The binder covers a patch on a GNAT family acetyltransferase from Eubacteriales that runs from the helices and loops near the target's N-terminus, across neighbouring strands, to its C-terminal tail. Aromatic side chains share this surface with charged ones. The starting design is a 70-residue minibinder with three helices.

Target sequence: MAEQFVLIENKDSYGLTWYEHAQPYFGSHRGMRFRIARDPMDDVALAPADKKGDADFVAIIWPEPYCFEATPEEKKTTNRFPFTMEGKEQMVAWLNEQYQTRFDEWETVRAKH

Starting binder: MSEIERRFEIRARELIKERGGKVETAEDIIIVAQPVGAKILYEVESEETYEKSMLYFKMAKKIVLKILNQ

Here is the predicted structure of the unmutated complex.
């Protein structure tokens, strides 16, 4: 069944503090690559909570074989979620959905490589 | 080899194998090392801090590079 596969679990991608230190997360699975980051990517980890400013989690997906910098923008899919633990859960769920709903696309890329 | 180093190596080899052994670019190394670091941190630490997360990520990168150099 589709729910048997989990591309990424929330705990696999570190906590909010990782992203508050301006660190991105890169992942991939069988033809699908993705990048997670805080936007803006200011290093705000030491700021008081009410001074960190509004932010999003930005998730970007693209097909292999090229890295983020080498992949044309037209091949990238972008989505945004609130920069909260709840938003991170929504983002992880969305990434898992993108793998499953676009499975044929990712498998075509994987099979060529 | 320490037990923790062994855990890193096992998981890193699994992820490298899942990629068909194709780990060549800096992004490829990060893609393997980040989840390896997170998983081992989760298994062995009682709390996640940025300092521990970064430490485990760096340890994972070191192991990935060691594997690739063999």
């Amino acid at each position: 069944m589709a729910e048997q596969f989990v591309l990424i679990e929330n705990k696999d991608s570190y906590g909010l503090t990782w992203y508050e230190h301006a660190q991105p997360y890169f992942g991939s699975h069988r033809g699908m690559r993705f990048r997670i980051a805080r936007d803006p990517m200011d290093d705000v980890a030491l700021a008081p909570a009410d001074k960190k400013g509004d932010a999003d989690f930005v998730a970007i997906i693209w097909p292999e074989p090229y890295c983020f910098e080498a992949t044309p923008e037209e091949k990238k899919t972008t989505n945004r979620f609130p920069f909260t633990m709840e938003g991170k859960e929504q983002m992880v769920a969305w990434l898992n959905e993108q793998y499953q709903t676009r499975f044929d696309e990712w498998e075509t890329v994987r099979a060529k490589h | 080899m320490s037990e923790i180093e062994r855990r890193f190596e096992i998981r890193a080899r699994e992820l490298i194998k899942e990629r068909g052994g194709k780990v060549e670019t800096a992004e490829d190394i990060i893609i393997v090392a980040q989840p390896v670091g997170a998983k081992i941190l989760y298994e062995v630490e009682s709390e996640e801090t940025y300092e521990k997360s970064m430490l485990y990520f760096k340890m994972a990168k070191k192991i990935v590079l060691k594997i690739l150099n063999q």

All structures and outcomes here are a structural model's predictions, plausible but untested by experiment. Each round makes several swaps in the parent, the best binder so far, which is retained unless a variant outranks it.

## Round 1: Positions 28 and 34

Asp28 to Tyr with Gln34 to Pro ranks far worse, and the model cannot place the variant reliably. In the parent's second helix, Asp28 forms a salt bridge with the target's Arg33, while Gln34 hydrogen-bonds to the backbone of target Pro24 and Phe26. Tyrosine lacks the charge, and proline cannot donate those bonds and may distort the helix.

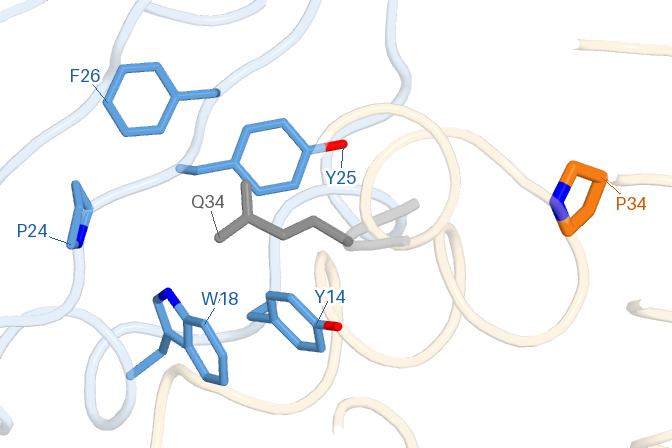
Gln34 to Pro, overlaid on the parent's pose near target Tyr14, Pro24 and Phe26, with the old side chain gray, the new one orange and target residues blue. The close-ups each come from a single predicted structure, whose polar contacts are dashed; the discussion ignores those that don't recur across predictions.

## Round 2: Positions 27, 34 and 53

Glu27 to Gln, Gln34 to Thr and Ser53 to Asp together are predicted to be very harmful. No dependable pose emerges, so explanations rest on the parent. Glutamine cannot reproduce Glu27's salt bridge with target Arg33, threonine probably falls short of Gln34's partners, and aspartate brings charge to where Ser53 meets the target's Tyr14 and Trp18.

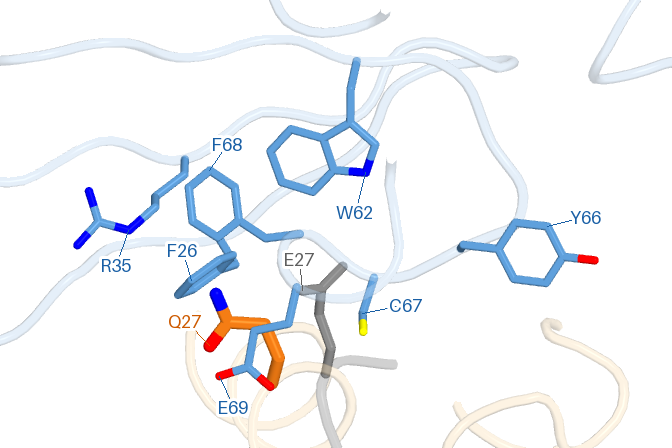
Glu27 to Gln, with target Phe26, Cys67 and Phe68.

## Round 3: Positions 19, 34 and 48

Predicted binding is much weaker with Arg19 to Trp, Gln34 to Tyr and Glu48 to Gln. The binder's placement is again uncertain. The swaps remove Arg19's salt bridge with target Glu64, replace Gln34's amide with a bulky ring, and neutralize a loop residue that bonds to the backbone of target Gly15. Any of these could contribute.

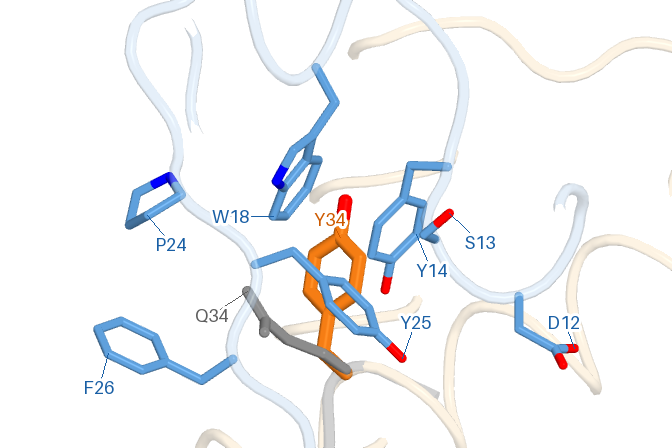
Gln34 to Tyr, overlaid on the parent's pose beside target Tyr14, Trp18 and Tyr25.

## Round 4: Positions 27 and 31

Glu27 to Asp and Ile31 to Leu are expected to reduce affinity sharply, leaving no trustworthy pose. Both preserve chemistry but alter shape. The shorter acid may be unable to reach both Arg33 and the Phe68 backbone on the target, and leucine may fit poorly where Ile31 lies across target Phe26, Gly27, Ser28 and Arg33.

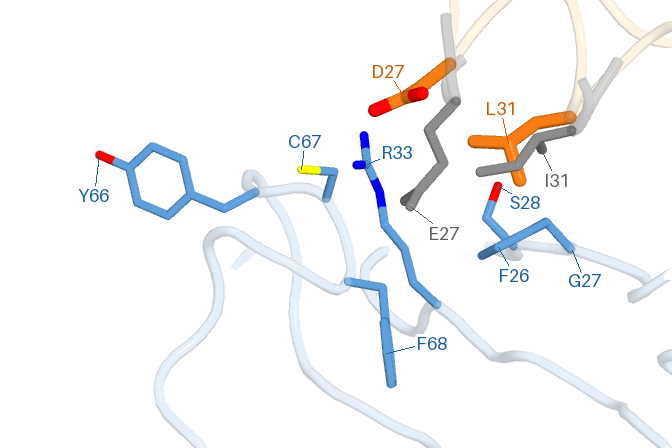
Ile31 to Leu and Glu27 to Asp, with target Phe26, Ser28, Arg33 and Phe68.

## Round 5: Positions 27 and 30

The variant with Glu27 to Ile and Ile30 to Leu ranks worse. Both new side chains still touch the target's Phe26, but Ile27 gives up target Arg33, Cys67 and Phe68. The binder's Asp28 also loses its salt bridge to Arg33. A new one, between binder Lys39 and target Asp12, apparently cannot compensate.

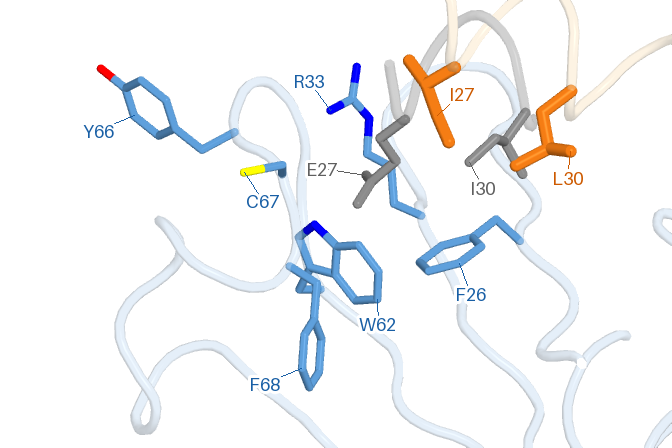
Glu27 to Ile and Ile30 to Leu, with target Phe26, Arg33 and Cys67.

## Round 6: Positions 19 and 20

Arg19 to Met with Gly20 to Arg is predicted to be helpful, and this variant becomes the parent. Met19, in the first helix, surrenders links to target Ser28 and Glu64 but removes a positive charge near target Arg33. In the adjoining loop, where glycine made no lasting contact, Arg20 lies along target Arg110, despite their like charges, and bonds to the backbone of Arg110 and His113. Reduced repulsion, added reach or both may explain the gain.

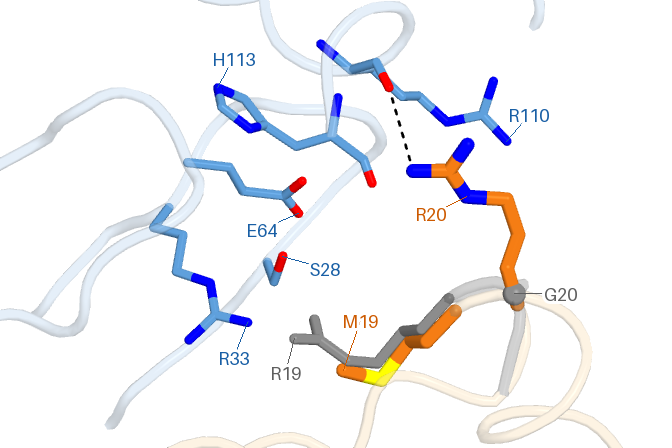
Arg19 to Met and Gly20 to Arg, with target Arg33, Glu64, Arg110 and His113.

## Round 7: Positions 38, 50 and 57

Ala38 to Val, Tyr50 to Phe and Phe57 to Tyr are predicted to be harmless as a set, ranking about level with the parent, which stays. Val38 still meets target Asp12 and Tyr14. In the third helix, Phe50 keeps target Trp18, His21 and Gln23, and Tyr57 keeps Trp18. These modest changes seem to preserve the fit.

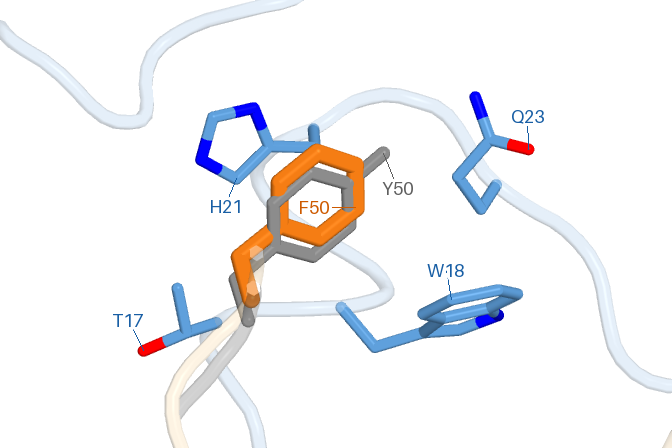
Tyr50 to Phe, with target Trp18, His21 and Gln23.

## Round 8: Positions 35 and 50

With Pro35 to Val and Tyr50 to Ser, predicted binding is far weaker and the pose is unresolved. The parent's Pro35 only grazes target Asp12 and Tyr25, whereas Tyr50 rests against target Trp18, His21 and Gln23. Losing that ring is a plausible cause, though replacing proline could also reshape the second helix.

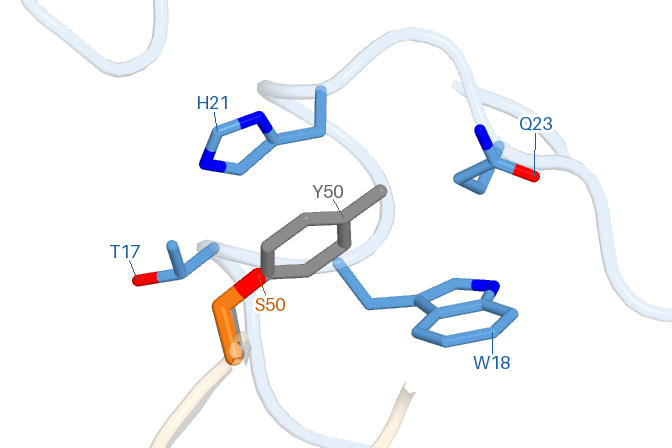
Tyr50 to Ser, overlaid on the parent's pose near target Trp18, His21 and Gln23.

## Round 9: Positions 8, 15 and 50

Phe8 to Met, Leu15 to Lys and Tyr50 to Phe are expected to enhance affinity, and all three pass into a new parent. Position 8 stays clear of the target, and Phe50 keeps tyrosine's packing partners. Unlike leucine, Lys15 hydrogen-bonds to the side chain and backbone of target Ser28. Nearby, binder Glu18 now settles against target His29 and Arg30, bonding to the latter's backbone. This added grip by the first helix is the likeliest explanation, although no swap is tested alone.

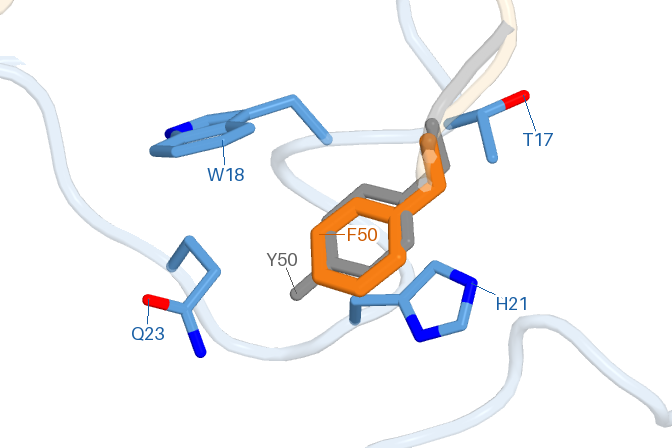
Tyr50 to Phe beside target Thr17, Trp18, His21 and Gln23.

## Round 10: Positions 19, 20 and 34

Combining Met19 to Tyr, Arg20 to His and Gln34 to Tyr ranks far worse. Tyr19 reaches target Arg33 and Glu64, His20 meets target Arg110 and His113, and Tyr34 gains target Trp18. Yet hydrogen bonds to the target's backbone disappear at Pro24, Phe26, Arg30, Arg110 and His113. Extra ring contact seems a poor exchange for them.

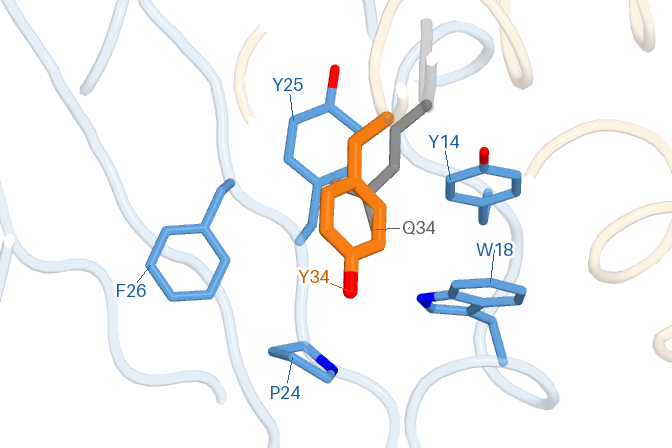
Gln34 to Tyr among target Trp18, Pro24, Tyr25 and Phe26.

## Round 11: Positions 15, 20 and 34

Lys15 to Arg, Arg20 to Val and Gln34 to His are predicted to be harmful. Arg15 preserves the bonds to target Ser28, and His34 keeps the bond to target Phe26 but not to Pro24. Val20 touches target Glu64, Arg110 and His113 without arginine's bond to the Arg110 backbone. Binder Glu18 and Lys22 also lose backbone partners, so the cost may be spread widely.

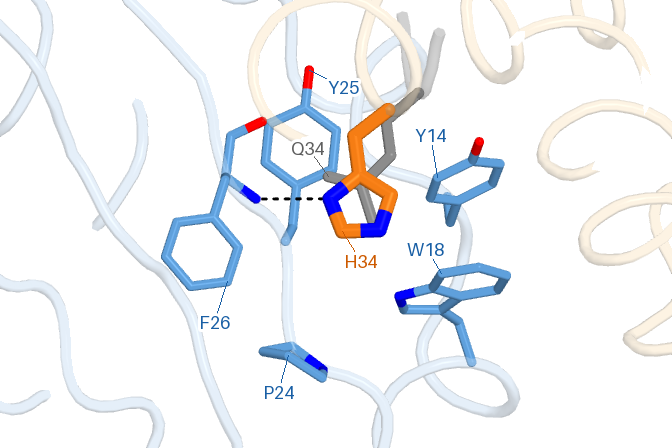
Gln34 to His, with target Tyr14, Pro24 and Phe26.

## Round 12: Positions 27, 35 and 48

A large drop in affinity is expected from Glu27 to Val, Pro35 to Asp and Glu48 to Tyr. Val27 holds none of glutamate's partners, and binder Ile30 comes away from target Phe26. Asp35 merely brushes target Tyr25, and Tyr48 loses both target Tyr14 and the bond to Gly15. The second helix appears to loosen at both ends.

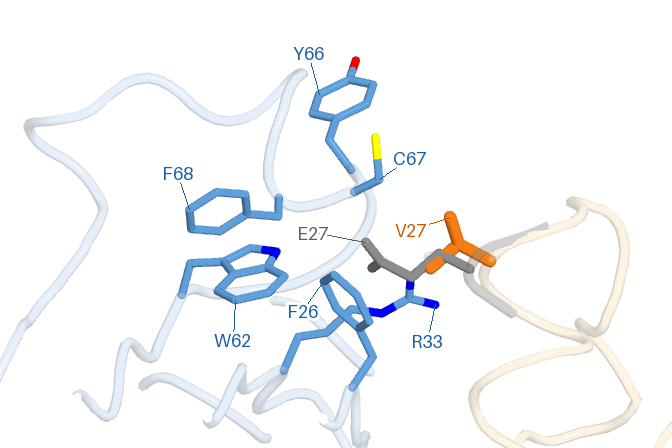
Glu27 to Val, with target Phe26, Arg33, Cys67 and Phe68.

## Round 13: Positions 18 and 34

Glu18 to Arg and Gln34 to Asp make predicted binding much weaker. The binder shifts, and neither new residue keeps a stable contact. Arg18 may be repelled by the target's Arg30 and Arg110, both partners of Glu18. Aspartate is shorter than glutamine and cannot donate hydrogen bonds to backbone carbonyls.

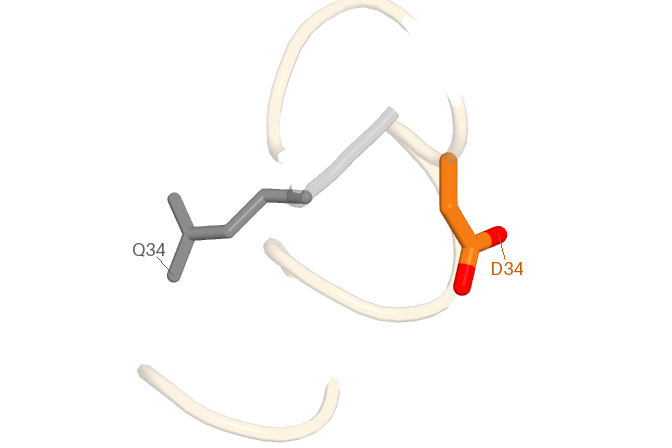
Gln34 to Asp, with the parent laid onto the new pose and no target residue near enough to draw.

## Round 14: Positions 20 and 22

Arg20 to Tyr with Lys22 to Arg ranks worse. Both loop residues still hydrogen-bond to the target's tail, Tyr20 to Arg110 and Arg22 to His113, but no longer to its backbone. Binder Glu18 also leaves target His29. The differences are subtle and do not clearly explain the decline.

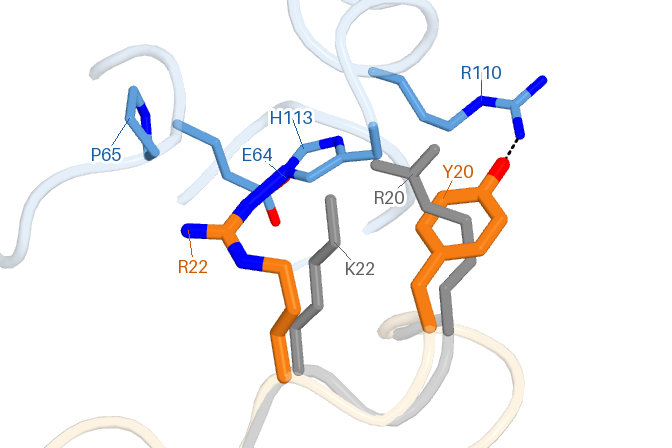
Arg20 to Tyr and Lys22 to Arg, with target Arg110 and His113.

## Round 15: Positions 18, 38 and 57

Together, Glu18 to Val, Ala38 to Glu and Phe57 to Ile are predicted to be highly harmful. Val18 only skims the target's His29, Arg30 and Arg110. Glu38 loses alanine's contacts with target Asp12 and Tyr14, perhaps through bulk or repulsion from Asp12. Ile57 still meets target Trp18, making it a less obvious cause.

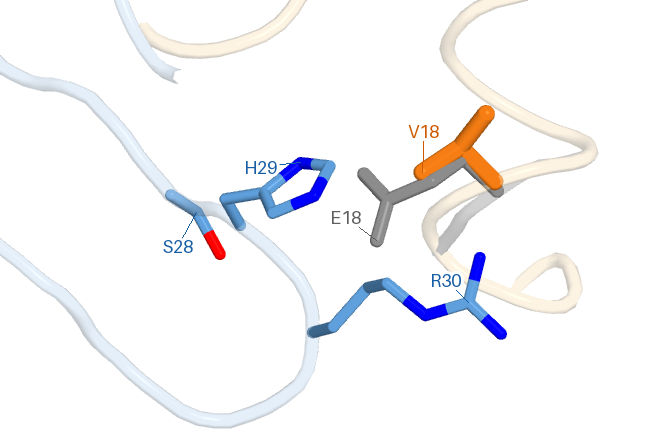
Glu18 to Val, with target Ser28, His29 and Arg30.

## Round 16: Positions 15, 20 and 54

Lys15 to Leu, Arg20 to Gly and Met54 to Lys are expected to reduce affinity greatly. The first two restore starting residues, releasing target Ser28 and Arg110, and binder Glu18 loses target His29 and Arg30. In the third helix, Lys54 hardly reaches target Trp18, against which methionine sat.

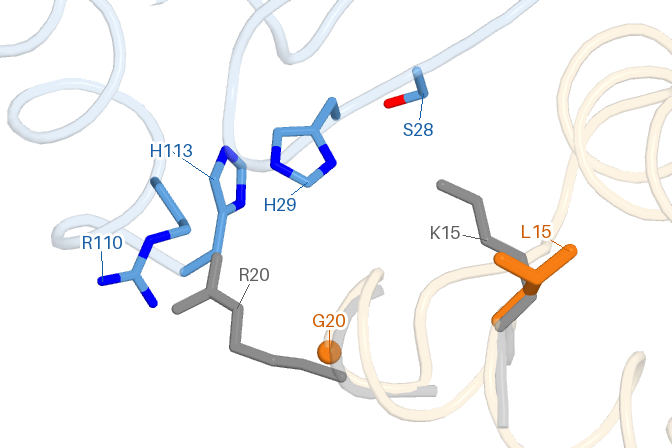
Arg20 to Gly and Lys15 to Leu, with target Ser28, His29 and Arg110.

## Round 17: Positions 27, 34 and 57

The combination of Glu27 to Lys, Gln34 to Lys and Phe57 to Gln ranks far worse, and the model finds no convincing placement. Judging from the parent, Lys27 would bring a positive charge to target Arg33, Lys34 would put one among aromatic rings, and Gln57 would offer target Trp18 less nonpolar surface.

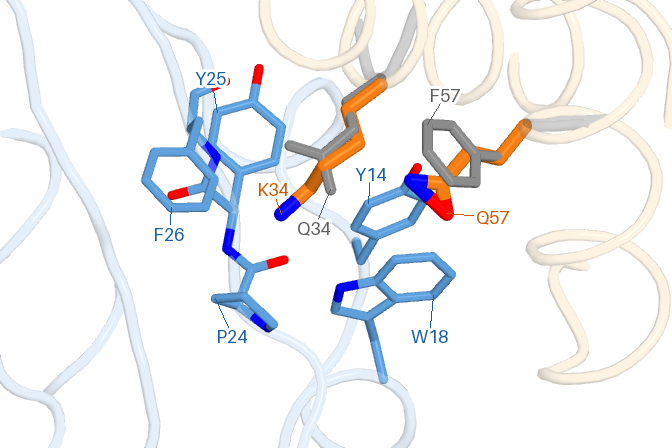
Gln34 to Lys and Phe57 to Gln, overlaid on the parent's pose near target Tyr14, Trp18 and Phe26.

## Round 18: Positions 15 and 20

Predicted binding falls steeply with Lys15 to Leu and Arg20 to Leu. Leu15 lets go of target Ser28, and Leu20 only brushes target Arg110 and His113. Binder Glu18 again loses target His29 and its bond to Arg30. Because Met54 is intact this time, the result suggests that one or both long basic side chains matter in their own right.

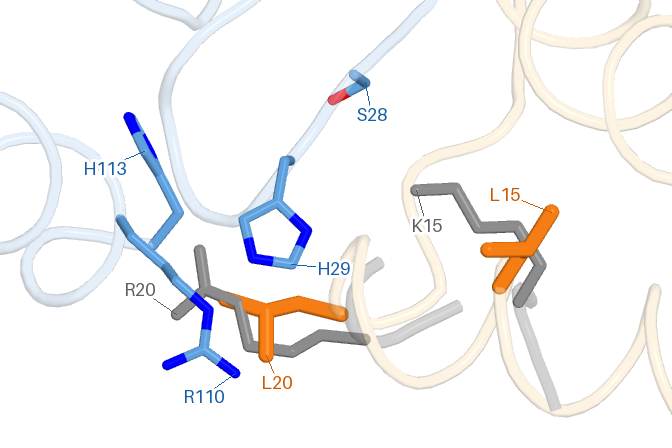
Arg20 to Leu and Lys15 to Leu, with target Ser28, Arg110 and His113.

## What the predictions favor

The best design comes from round 9 and ranks far better than the start, with a confidently modelled interface. It carries Phe8 to Met, Leu15 to Lys, Arg19 to Met, Gly20 to Arg and Tyr50 to Phe.

Final binder: MSEIERRMEIRAREKIKEMRGKVETAEDIIIVAQPVGAKILYEVESEETFEKSMLYFKMAKKIVLKILNQ

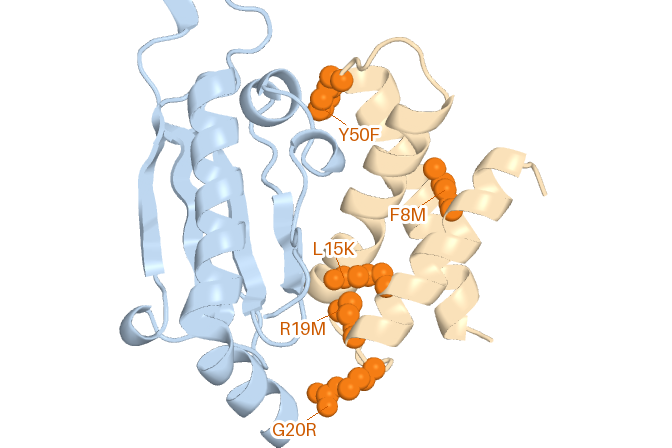
The final complex, with the target pale blue, the binder pale orange and side chains that differ from the start as orange spheres.

Since swaps always come in groups, preferences at single positions are inferences. In the binder's second helix, the predictions favor Glu27 and Asp28 facing target Arg33, Ile30 and Ile31 against target Phe26, and Gln34 bonding to the backbone of target Pro24 and Phe26. Every variant that alters position 27 or 34 ranks lower. Position 38 suits a small nonpolar residue.

The third helix is best left covering target Trp18 with nonpolar side chains, including an aromatic ring at binder position 50, whose hydroxyl seems dispensable. The first helix and its loop favor long polar residues: Lys15 for target Ser28, Glu18 for target His29 and Arg30, and Arg20 and Lys22 for the backbone of the target's tail.

The changes to avoid are positive charge at binder positions 18 and 27, new charges beside the target's aromatic rings, and bulk gained at the expense of hydrogen bonds to its backbone.